Side-chain swaps in a minibinder for an LXG domain-containing protein

The starting design is a 90-residue, three-helix minibinder directed at an LXG domain-containing protein from Eubacteriales, possibly a single domain of it. All structures and binding effects described here are model predictions, not experimental findings.

Target sequence: MSELEQVGAKLSQALVIIREAVDLSLQIMSQGPSKAKEVTALWENFLREFLSYIKQKSRETGRNLFSAISFPRIWPR

Starting design: SSWEDEVLRLFEELERLIERLPGLSPEIRRRALRRLREQYRDIREALREARRSSSSSSSSVDAVIGVAAQALSDLASIIIYLARAMEEEG

In silico complex, binder last:
Amino acid sequence: MSELEQVGAKLSQALVIIREAVDLSLQIMSQGPSKAKEVTALWENFLREFLSYIKQKSRETGRNLFSAISFPRIWPR
Amino acid sequence: SSWEDEVLRLFEELERLIERLPGLSPEIRRRALRRLREQYRDIREALREARRSSSSSSSSVDAVIGVAAQALSDLASIIIYLARAMEEEG
Repeated sequence: MSELEQVGAKLSQALVIIREAVDLSLQIMSQGPSKAKEVTALWENFLREFLSYIKQKSRETGRNLFSAISFPRIWPR
Repeated sequence: SSWEDEVLRLFEELERLIERLPGLSPEIRRRALRRLREQYRDIREALREARRSSSSSSSSVDAVIGVAAQALSDLASIIIYLARAMEEEG
């Protein structure tokens, strides 16, 4: 299996888990403001850790991977 | 390809889930859906571009990483936006 095919397989596996997390998050945030706050914190921490990892890989590869990513709007306007 | 289709399907399913999500004001729901549809369009185009450049193995891996990172960041930002809206409606 090529390296690209291995990446695709890993992404497919991750998407199953992410769909479950999204479904649960939508259900939990609807239970009230305290639960919504907990969901917010979990996803903010997840996104922070993920972007920190991408920043590290951008330095290691010499590529600006952040230039291809829209900055997420975490706060409502 | 399977993962690309699954990403697009996830955004399509999220659109339907947001349309039915209770507890959102009509304004928050409209803004979330507009943002999601823009993200979907951008991701679909990015996947199309990544496929065109996949003839080089090293370039293909970088393109896949970039699209996957964009999709995950976009997904997380929508969930955070909705959760903060519900946190504030308290």

Binder helix 1 lies along the target's first helix, from Gly8 to Leu26. Binder helix 3 runs from target Leu4 and Arg63, across Phe50, Leu47 and Trp43, to Met29 and Lys37. Each variant is compared with the parent, the best design up to that point. Swapped residues always belong to the binder.

1. Four swaps come together: arginine 35 to valine, glutamine 70 to tyrosine, tyrosine 81 to arginine and glycine 90 to glutamate. Tyr81 rests on target Pro76, Gln70 grazes target Ala68 and Ile69, Gly90 grazes target Pro33, and Arg35 has no stable contact. Of the two designs, the parent is by far the better predicted binder. The variant cannot be placed with confidence, so contacts offer no explanation.

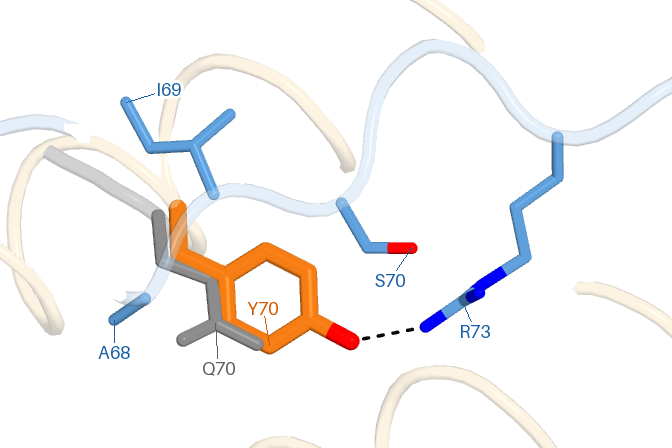
Glutamine 70 to tyrosine near target Ala68, Ile69 and Arg73, with the old side chain gray, the new one orange and target residues blue. Each close-up shows one of several predicted models, with close polar atoms joined by dashes; a bond that most other predictions lack is treated as absent in the text.

2. The swap is glycine 66 to serine, at a helix 3 position with no stable target contact. The model suggests that it leaves affinity higher than before. Ser66 hydrogen-bonds to Ser67 in a target loop. The hydroxyl probably helps anchor that loop, and replacing glycine may also steady the helix. This variant becomes the parent.

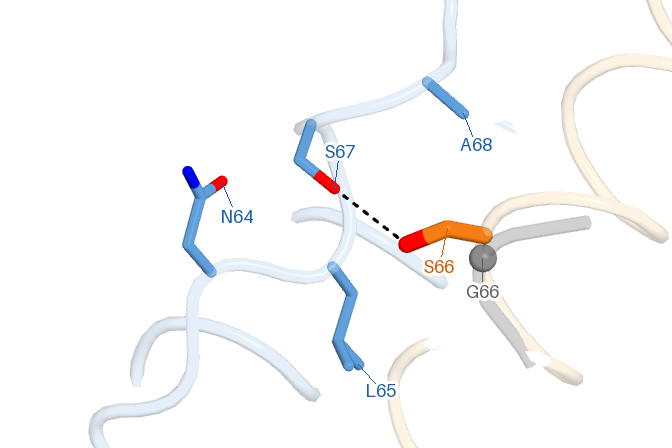
Glycine 66 to serine near target Leu65, Ser67 and Ala68.

3. Valine 64 to leucine is paired with isoleucine 80 to valine. Val64 contacts target Leu4, and Ile80 lies against target Trp43 and Glu44. We would call the pair a heavy loss for predicted binding. Leu64 has no stable contact, Val80 keeps its partners with a smaller side chain, and binder Glu6 leaves target Ser12. Looser packing at either site could be responsible.

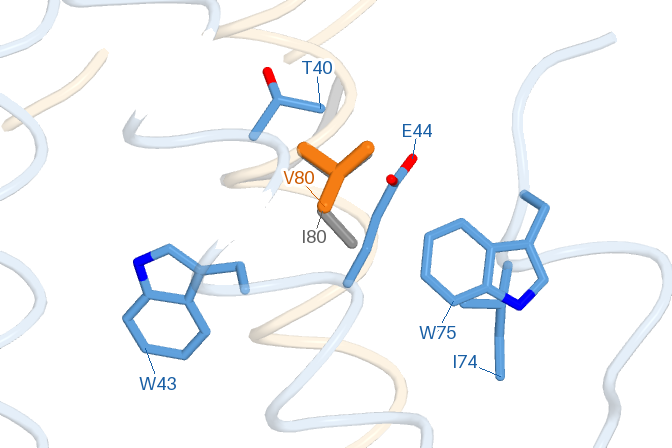
Isoleucine 80 to valine near target Trp43 and Glu44.

4. Consider alanine 69 to valine with serine 77 to arginine. Ala69 touches target Phe50 and Ile69, while Ser77 only brushes target Pro72 and Ile74. The combination is predicted to improve binding. Val69 now meets target Phe50, Ile54 and Phe66, and Arg77 reaches target Leu47. Fuller occupation of this hydrophobic surface is a plausible cause, though neither swap is tested alone. Both are carried forward.

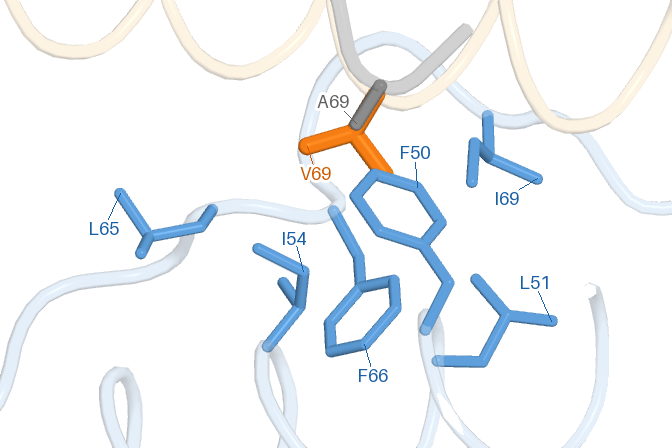
Alanine 69 to valine near target Phe50, Ile54 and Phe66.

5. Leucine 75 to arginine replaces a helix 3 side chain that sits against target Val22. Our model suggests that it severely hinders recognition of the target. Arg75 still touches Val22, but binder Leu72 loses target Phe46 and helix 1 contacts shift. The likely cost is a charge placed against a nonpolar surface that cannot compensate it.

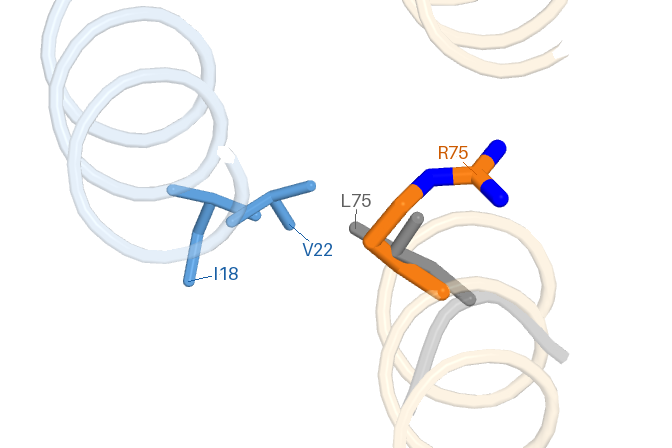
Leucine 75 to arginine near target Ile18 and Val22.

6. Isoleucine 43 to glycine accompanies glutamine 70 to histidine. Ile43, in helix 2, has no stable target contact, and Gln70 lies on target Ala68 and Ile69. Between parent and variant, the prediction strongly favors the parent. His70 shifts to target Phe66 and Ile69, binder Ser66 loses its hydrogen bond to target Ser67, and binder Ile65 leaves target Leu65. Histidine may disturb the loop contacts, or glycine may destabilize the binder's fold.

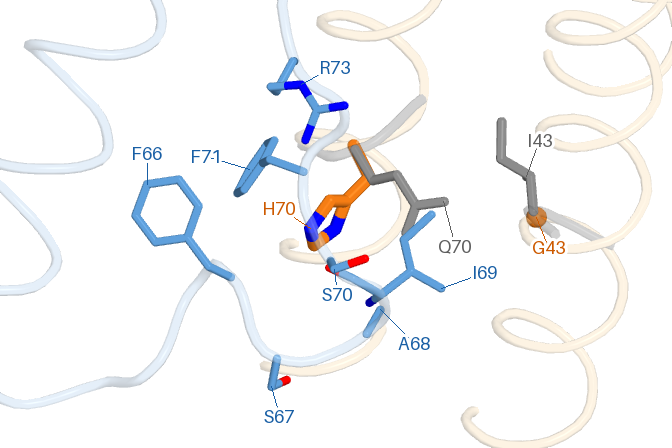
Glutamine 70 to histidine and isoleucine 43 to glycine, with target Phe66, Ser67, Ala68 and Ile69.

7. Glutamine 39 to tryptophan is combined with isoleucine 80 to valine. Gln39 has no stable partner on the target, and Ile80 contacts target Trp43 and Glu44. Modelled affinity ends up lower than before. Trp39 reaches target Arg73 and Trp75, and Val80 keeps its partners, but binder Leu72 and Arg77 lose target Phe46 and Leu47, respectively. Both variants containing Val80 fall behind, which hints that the larger isoleucine fits better.

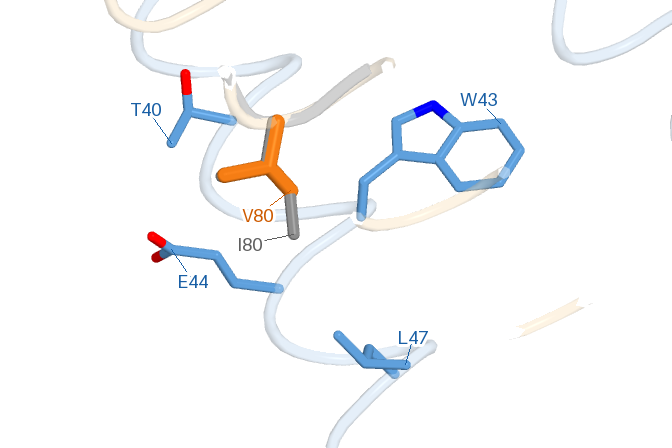
Isoleucine 80 to valine near target Trp43, Glu44 and Leu47.

8. The swaps are glutamine 39 to histidine, aspartate 62 to glutamine, valine 69 to tryptophan and alanine 83 to glycine. Gln39 lacks a stable contact, and Asp62 forms a salt bridge with target Arg63. Val69 meets target Phe50, Ile54 and Phe66, and Ala83 meets target Met29, Val39 and Thr40. We would call the set a major setback for predicted binding. Trp69 spreads onto target Leu47 and Leu51 and hydrogen-bonds to the target Ile69 backbone, but the salt bridge disappears, and His39, Gln62 and Gly83 only skim the target. Tryptophan may be too bulky here, or glycine may leave a gap.

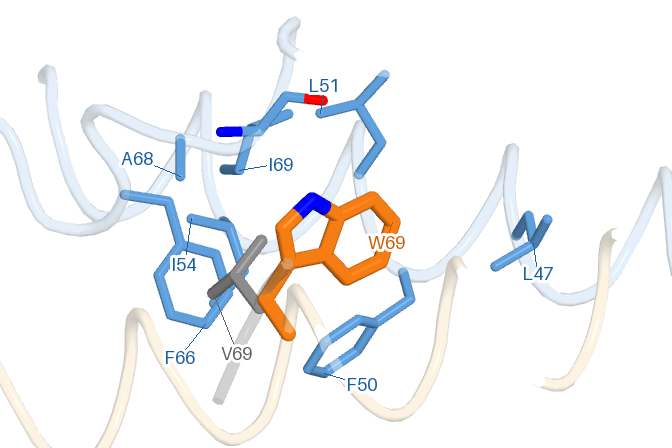
Valine 69 to tryptophan near target Leu47, Phe50, Leu51 and Phe66.

9. Consider aspartate 74 to tyrosine with alanine 83 to tyrosine. Asp74 forms a salt bridge with target Arg73, and Ala83 nestles among target Met29, Val39 and Thr40. The pair is expected to worsen binding greatly, and no reliable complex emerges. A ring may not fit the space around Ala83, although removing the charge pair could also matter.

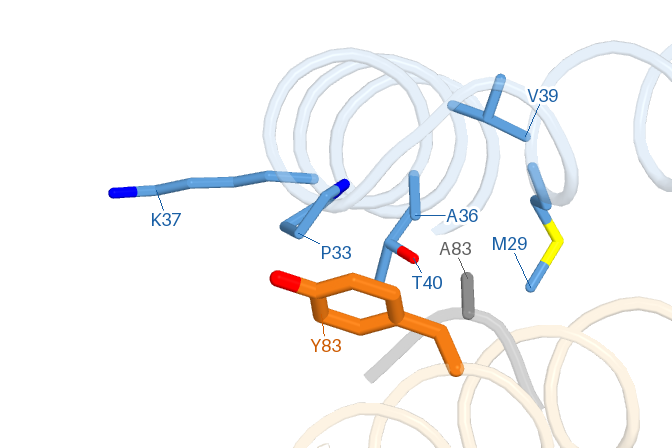
Alanine 83 to tyrosine near target Met29, Val39 and Thr40.

10. This variant carries glutamine 39 to aspartate, alanine 76 to leucine, arginine 84 to serine and glycine 90 to tryptophan. Ala76 faces target Trp43 and Leu47, while Arg84 touches target Thr40 and pairs with target Glu44. Gly90 grazes target Pro33, and Gln39 has no stable contact. Our model suggests that the swaps badly impair recognition, leaving the binding mode uncertain. Crowding at position 76 and removal of the salt bridge are both possible causes.

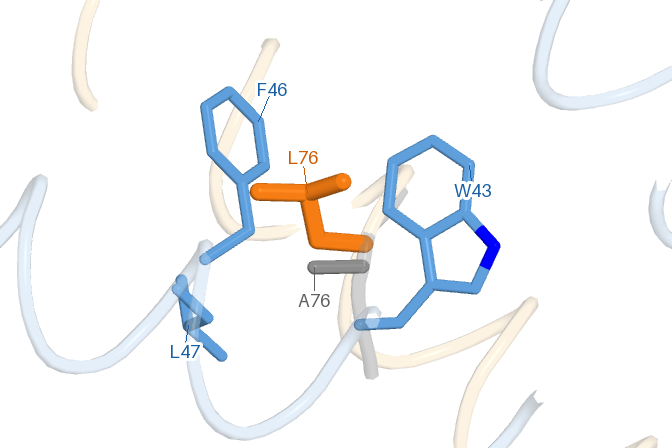
Alanine 76 to leucine near target Trp43, Phe46 and Leu47.

11. Serine 58 to glutamine lengthens a helix 3 residue that just reaches target Arg63. Of parent and variant, neither is clearly the better predicted binder. Gln58 lies more fully against Arg63, but contact with a flexible, probably exposed side chain may be worth little. The parent is retained.

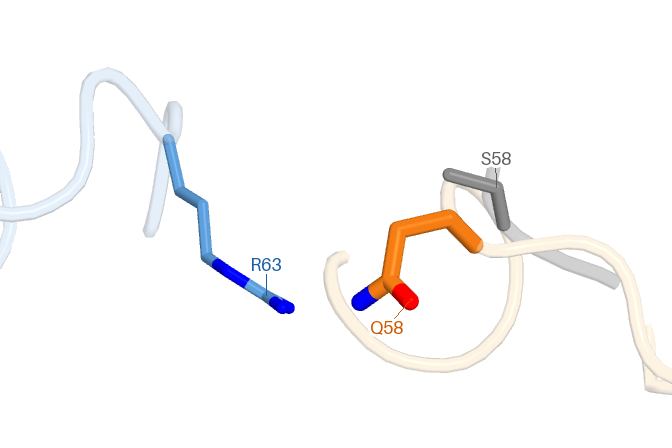
Serine 58 to glutamine beside target Arg63.

12. Leucine 10 to serine comes with serine 60 to glutamate. Leu10 leans on target Arg19, and Ser60 has no stable contact. The model suggests that the pair raises affinity. Ser10 hydrogen-bonds to Arg19, binder Glu6 gains a salt bridge and a backbone hydrogen bond with the same arginine, and Glu60 touches target Leu4. A small polar residue may let Arg19 settle among polar partners, though Glu60 could contribute. This variant is the new parent.

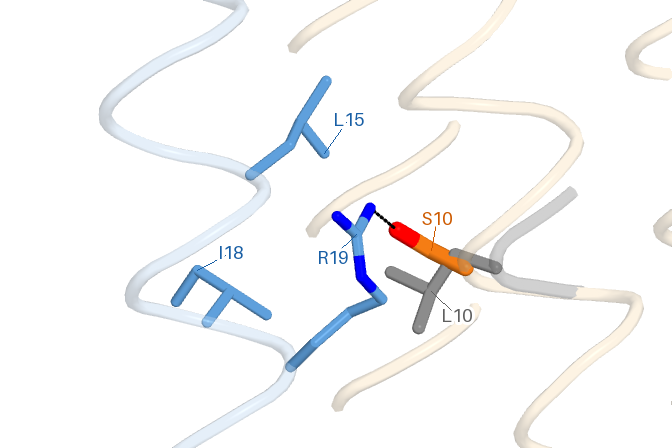
Leucine 10 to serine near target Leu15, Ile18 and Arg19.

13. The swaps are tryptophan 3 to phenylalanine, leucine 17 to phenylalanine, alanine 76 to asparagine and glutamate 87 to aspartate. Trp3 contacts target Gly8, Leu11 and Ser12, Leu17 contacts target Leu26, and Ala76 faces target Trp43 and Leu47. Glu87 touches target Ala36 and Lys37 and hydrogen-bonds to target Thr40. We would count the set as a large loss in predicted binding. No trustworthy structure is available to explain it, but this is again a variant that enlarges Ala76, consistent with a tight site.

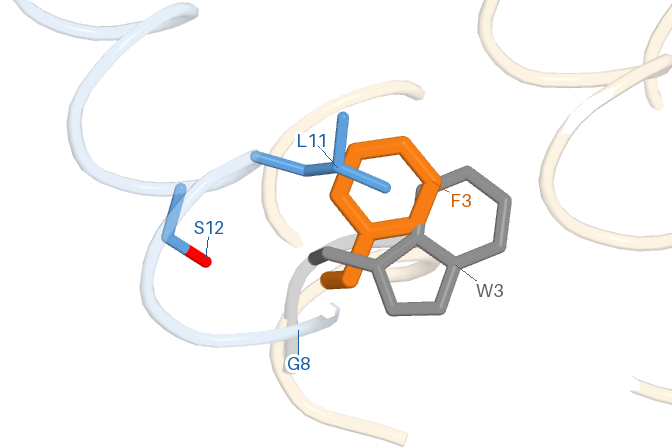
Tryptophan 3 to phenylalanine near target Gly8, Leu11 and Ser12.

14. Consider aspartate 62 to alanine, alanine 68 to valine, leucine 72 to isoleucine and isoleucine 78 to methionine, all in helix 3. Asp62 pairs with target Arg63, Ala68 touches target Leu11, Leu72 meets target Ile18 and Phe50, and Ile78 has no stable contact. Together the swaps are predicted to strengthen binding. Val68 stays on Leu11, Ile72 meets target Phe46 and Phe50, and Met78 reaches target Trp75. Ala62 still touches Arg63, without the salt bridge. Improved nonpolar packing probably accounts for the gain, and all four swaps pass into the parent.

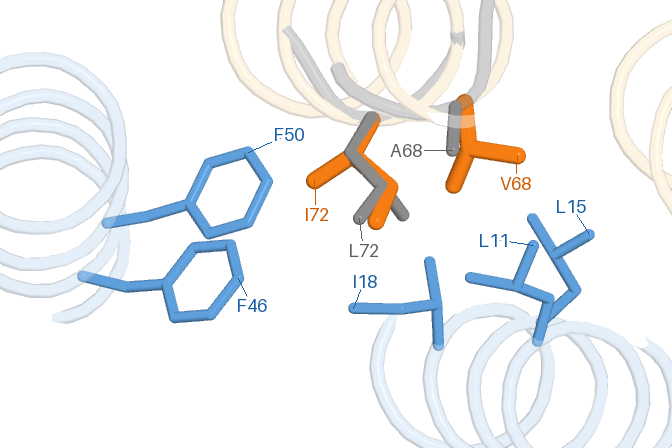
Leucine 72 to isoleucine and alanine 68 to valine near target Leu11, Phe46 and Phe50.

15. Serine 10 to alanine is paired with arginine 35 to lysine. Ser10 hydrogen-bonds to target Arg19, and Arg35, in helix 2, rests on target Trp75. Our model suggests that the pair hinders recognition. Ala10 still touches Arg19 but cannot make the hydrogen bond, binder Glu6 loses its backbone bond to Arg19, and Lys35 only brushes Trp75. Either the hydroxyl or arginine's flat guanidinium group, well suited to aromatic rings, may be missed.

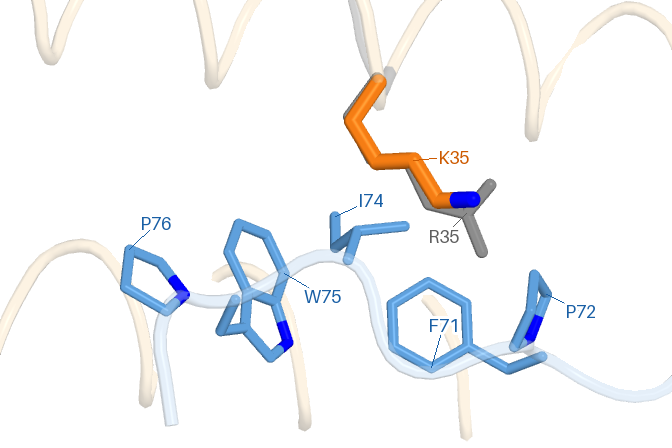
Arginine 35 to lysine near target Ile74 and Trp75.

16. Glutamate 6 to tyrosine accompanies valine 64 to isoleucine. Glu6 touches target Ser12 and Leu15 and forms a salt bridge and a backbone hydrogen bond with target Arg19, while Val64 grazes target Leu11. Of the two designs, the parent is predicted to bind much better. Tyr6 lies on target Leu15 and Val16, and Ile64 has no stable contact. Binder Ser10 also loses its hydrogen bond to Arg19, so disruption of that polar network is the likelier cause.

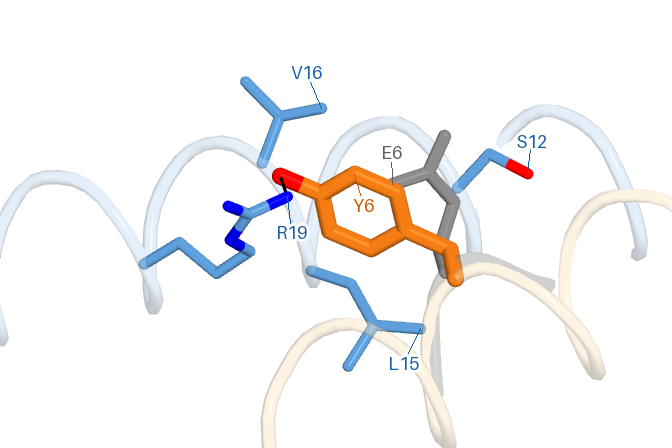
Glutamate 6 to tyrosine near target Leu15, Val16 and Arg19.

17. Leucine 17 to lysine is combined with alanine 62 to aspartate. Leu17 contacts target Leu26, and Ala62 contacts target Arg63. The model leaves affinity about where it was. Lys17 keeps Leu26 and adds a salt bridge to target Asp23, and Asp62 restores the bridge to Arg63, but binder Ser66 loses its bond to target Ser67. These charge pairs may barely repay the cost of shedding water. The parent stands.

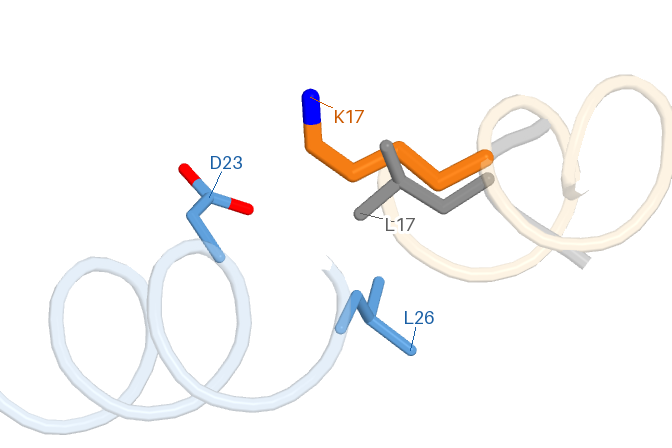
Leucine 17 to lysine near target Asp23 and Leu26.

18. Serine 58 to glutamine is paired with valine 61 to isoleucine. In this parent Ser58 hydrogen-bonds to target Arg63, and Val61 grazes target Leu4. We would call the pair neutral for predicted binding. Gln58 gives up the hydrogen bonding, and Ile61 still only grazes Leu4, suggesting that this edge of the interface is tolerant. The parent is kept.

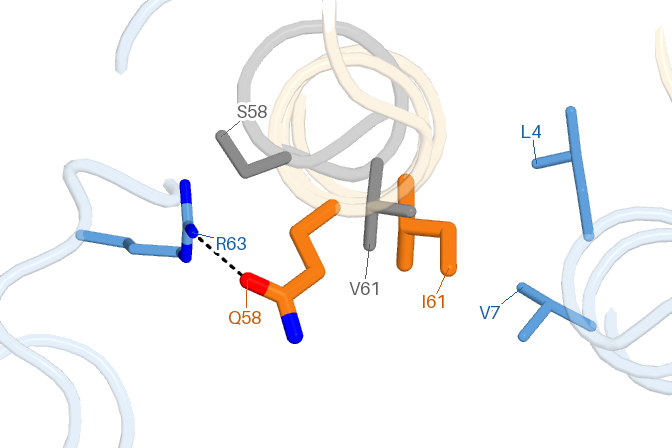
Serine 58 to glutamine and valine 61 to isoleucine near target Leu4 and Arg63.

The best design overall is variant 14, which also inherits the swaps of variants 2, 4 and 12. It is predicted to bind far better than the starting design, and its interface is modelled with confidence.

Final design: SSWEDEVLRSFEELERLIERLPGLSPEIRRRALRRLREQYRDIREALREARRSSSSSSSEVAAVISVVVQAISDLARMIIYLARAMEEEG

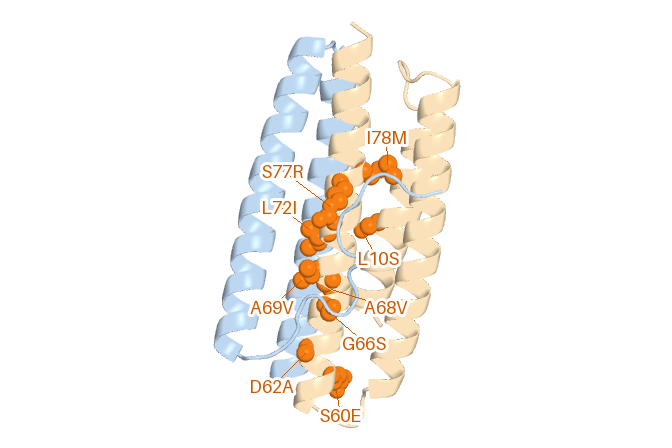
The final complex, with the target pale blue, the binder pale orange and side chains that differ from the start as orange spheres.

The predictions favor a closely fitted nonpolar face on binder helix 3. Branched side chains at binder positions 68, 69, 72, 79 and 80 cover target Leu11, Phe50, Phe46, Val22 and Trp43. Alanine appears to suit binder positions 76 and 83, where space is probably limited, and binder Met78, Tyr81 and Arg35 meet target Trp75. Among polar contacts, the model favors serine at binder position 66 for target Ser67, and binder Glu6, Ser10 and Glu13 around target Arg19. Binder Arg84 and Glu87 retain their bonds to target Glu44 and Thr40.

The predictions argue most directly against arginine at binder position 75. Less certainly, because the swaps come in groups, they disfavor larger residues at 64, 76 and 83, rings at 6, 69 and 70, valine at 80 and glycine within helices. Extra peripheral contacts with target Arg63 or Asp23 bring no net predicted gain.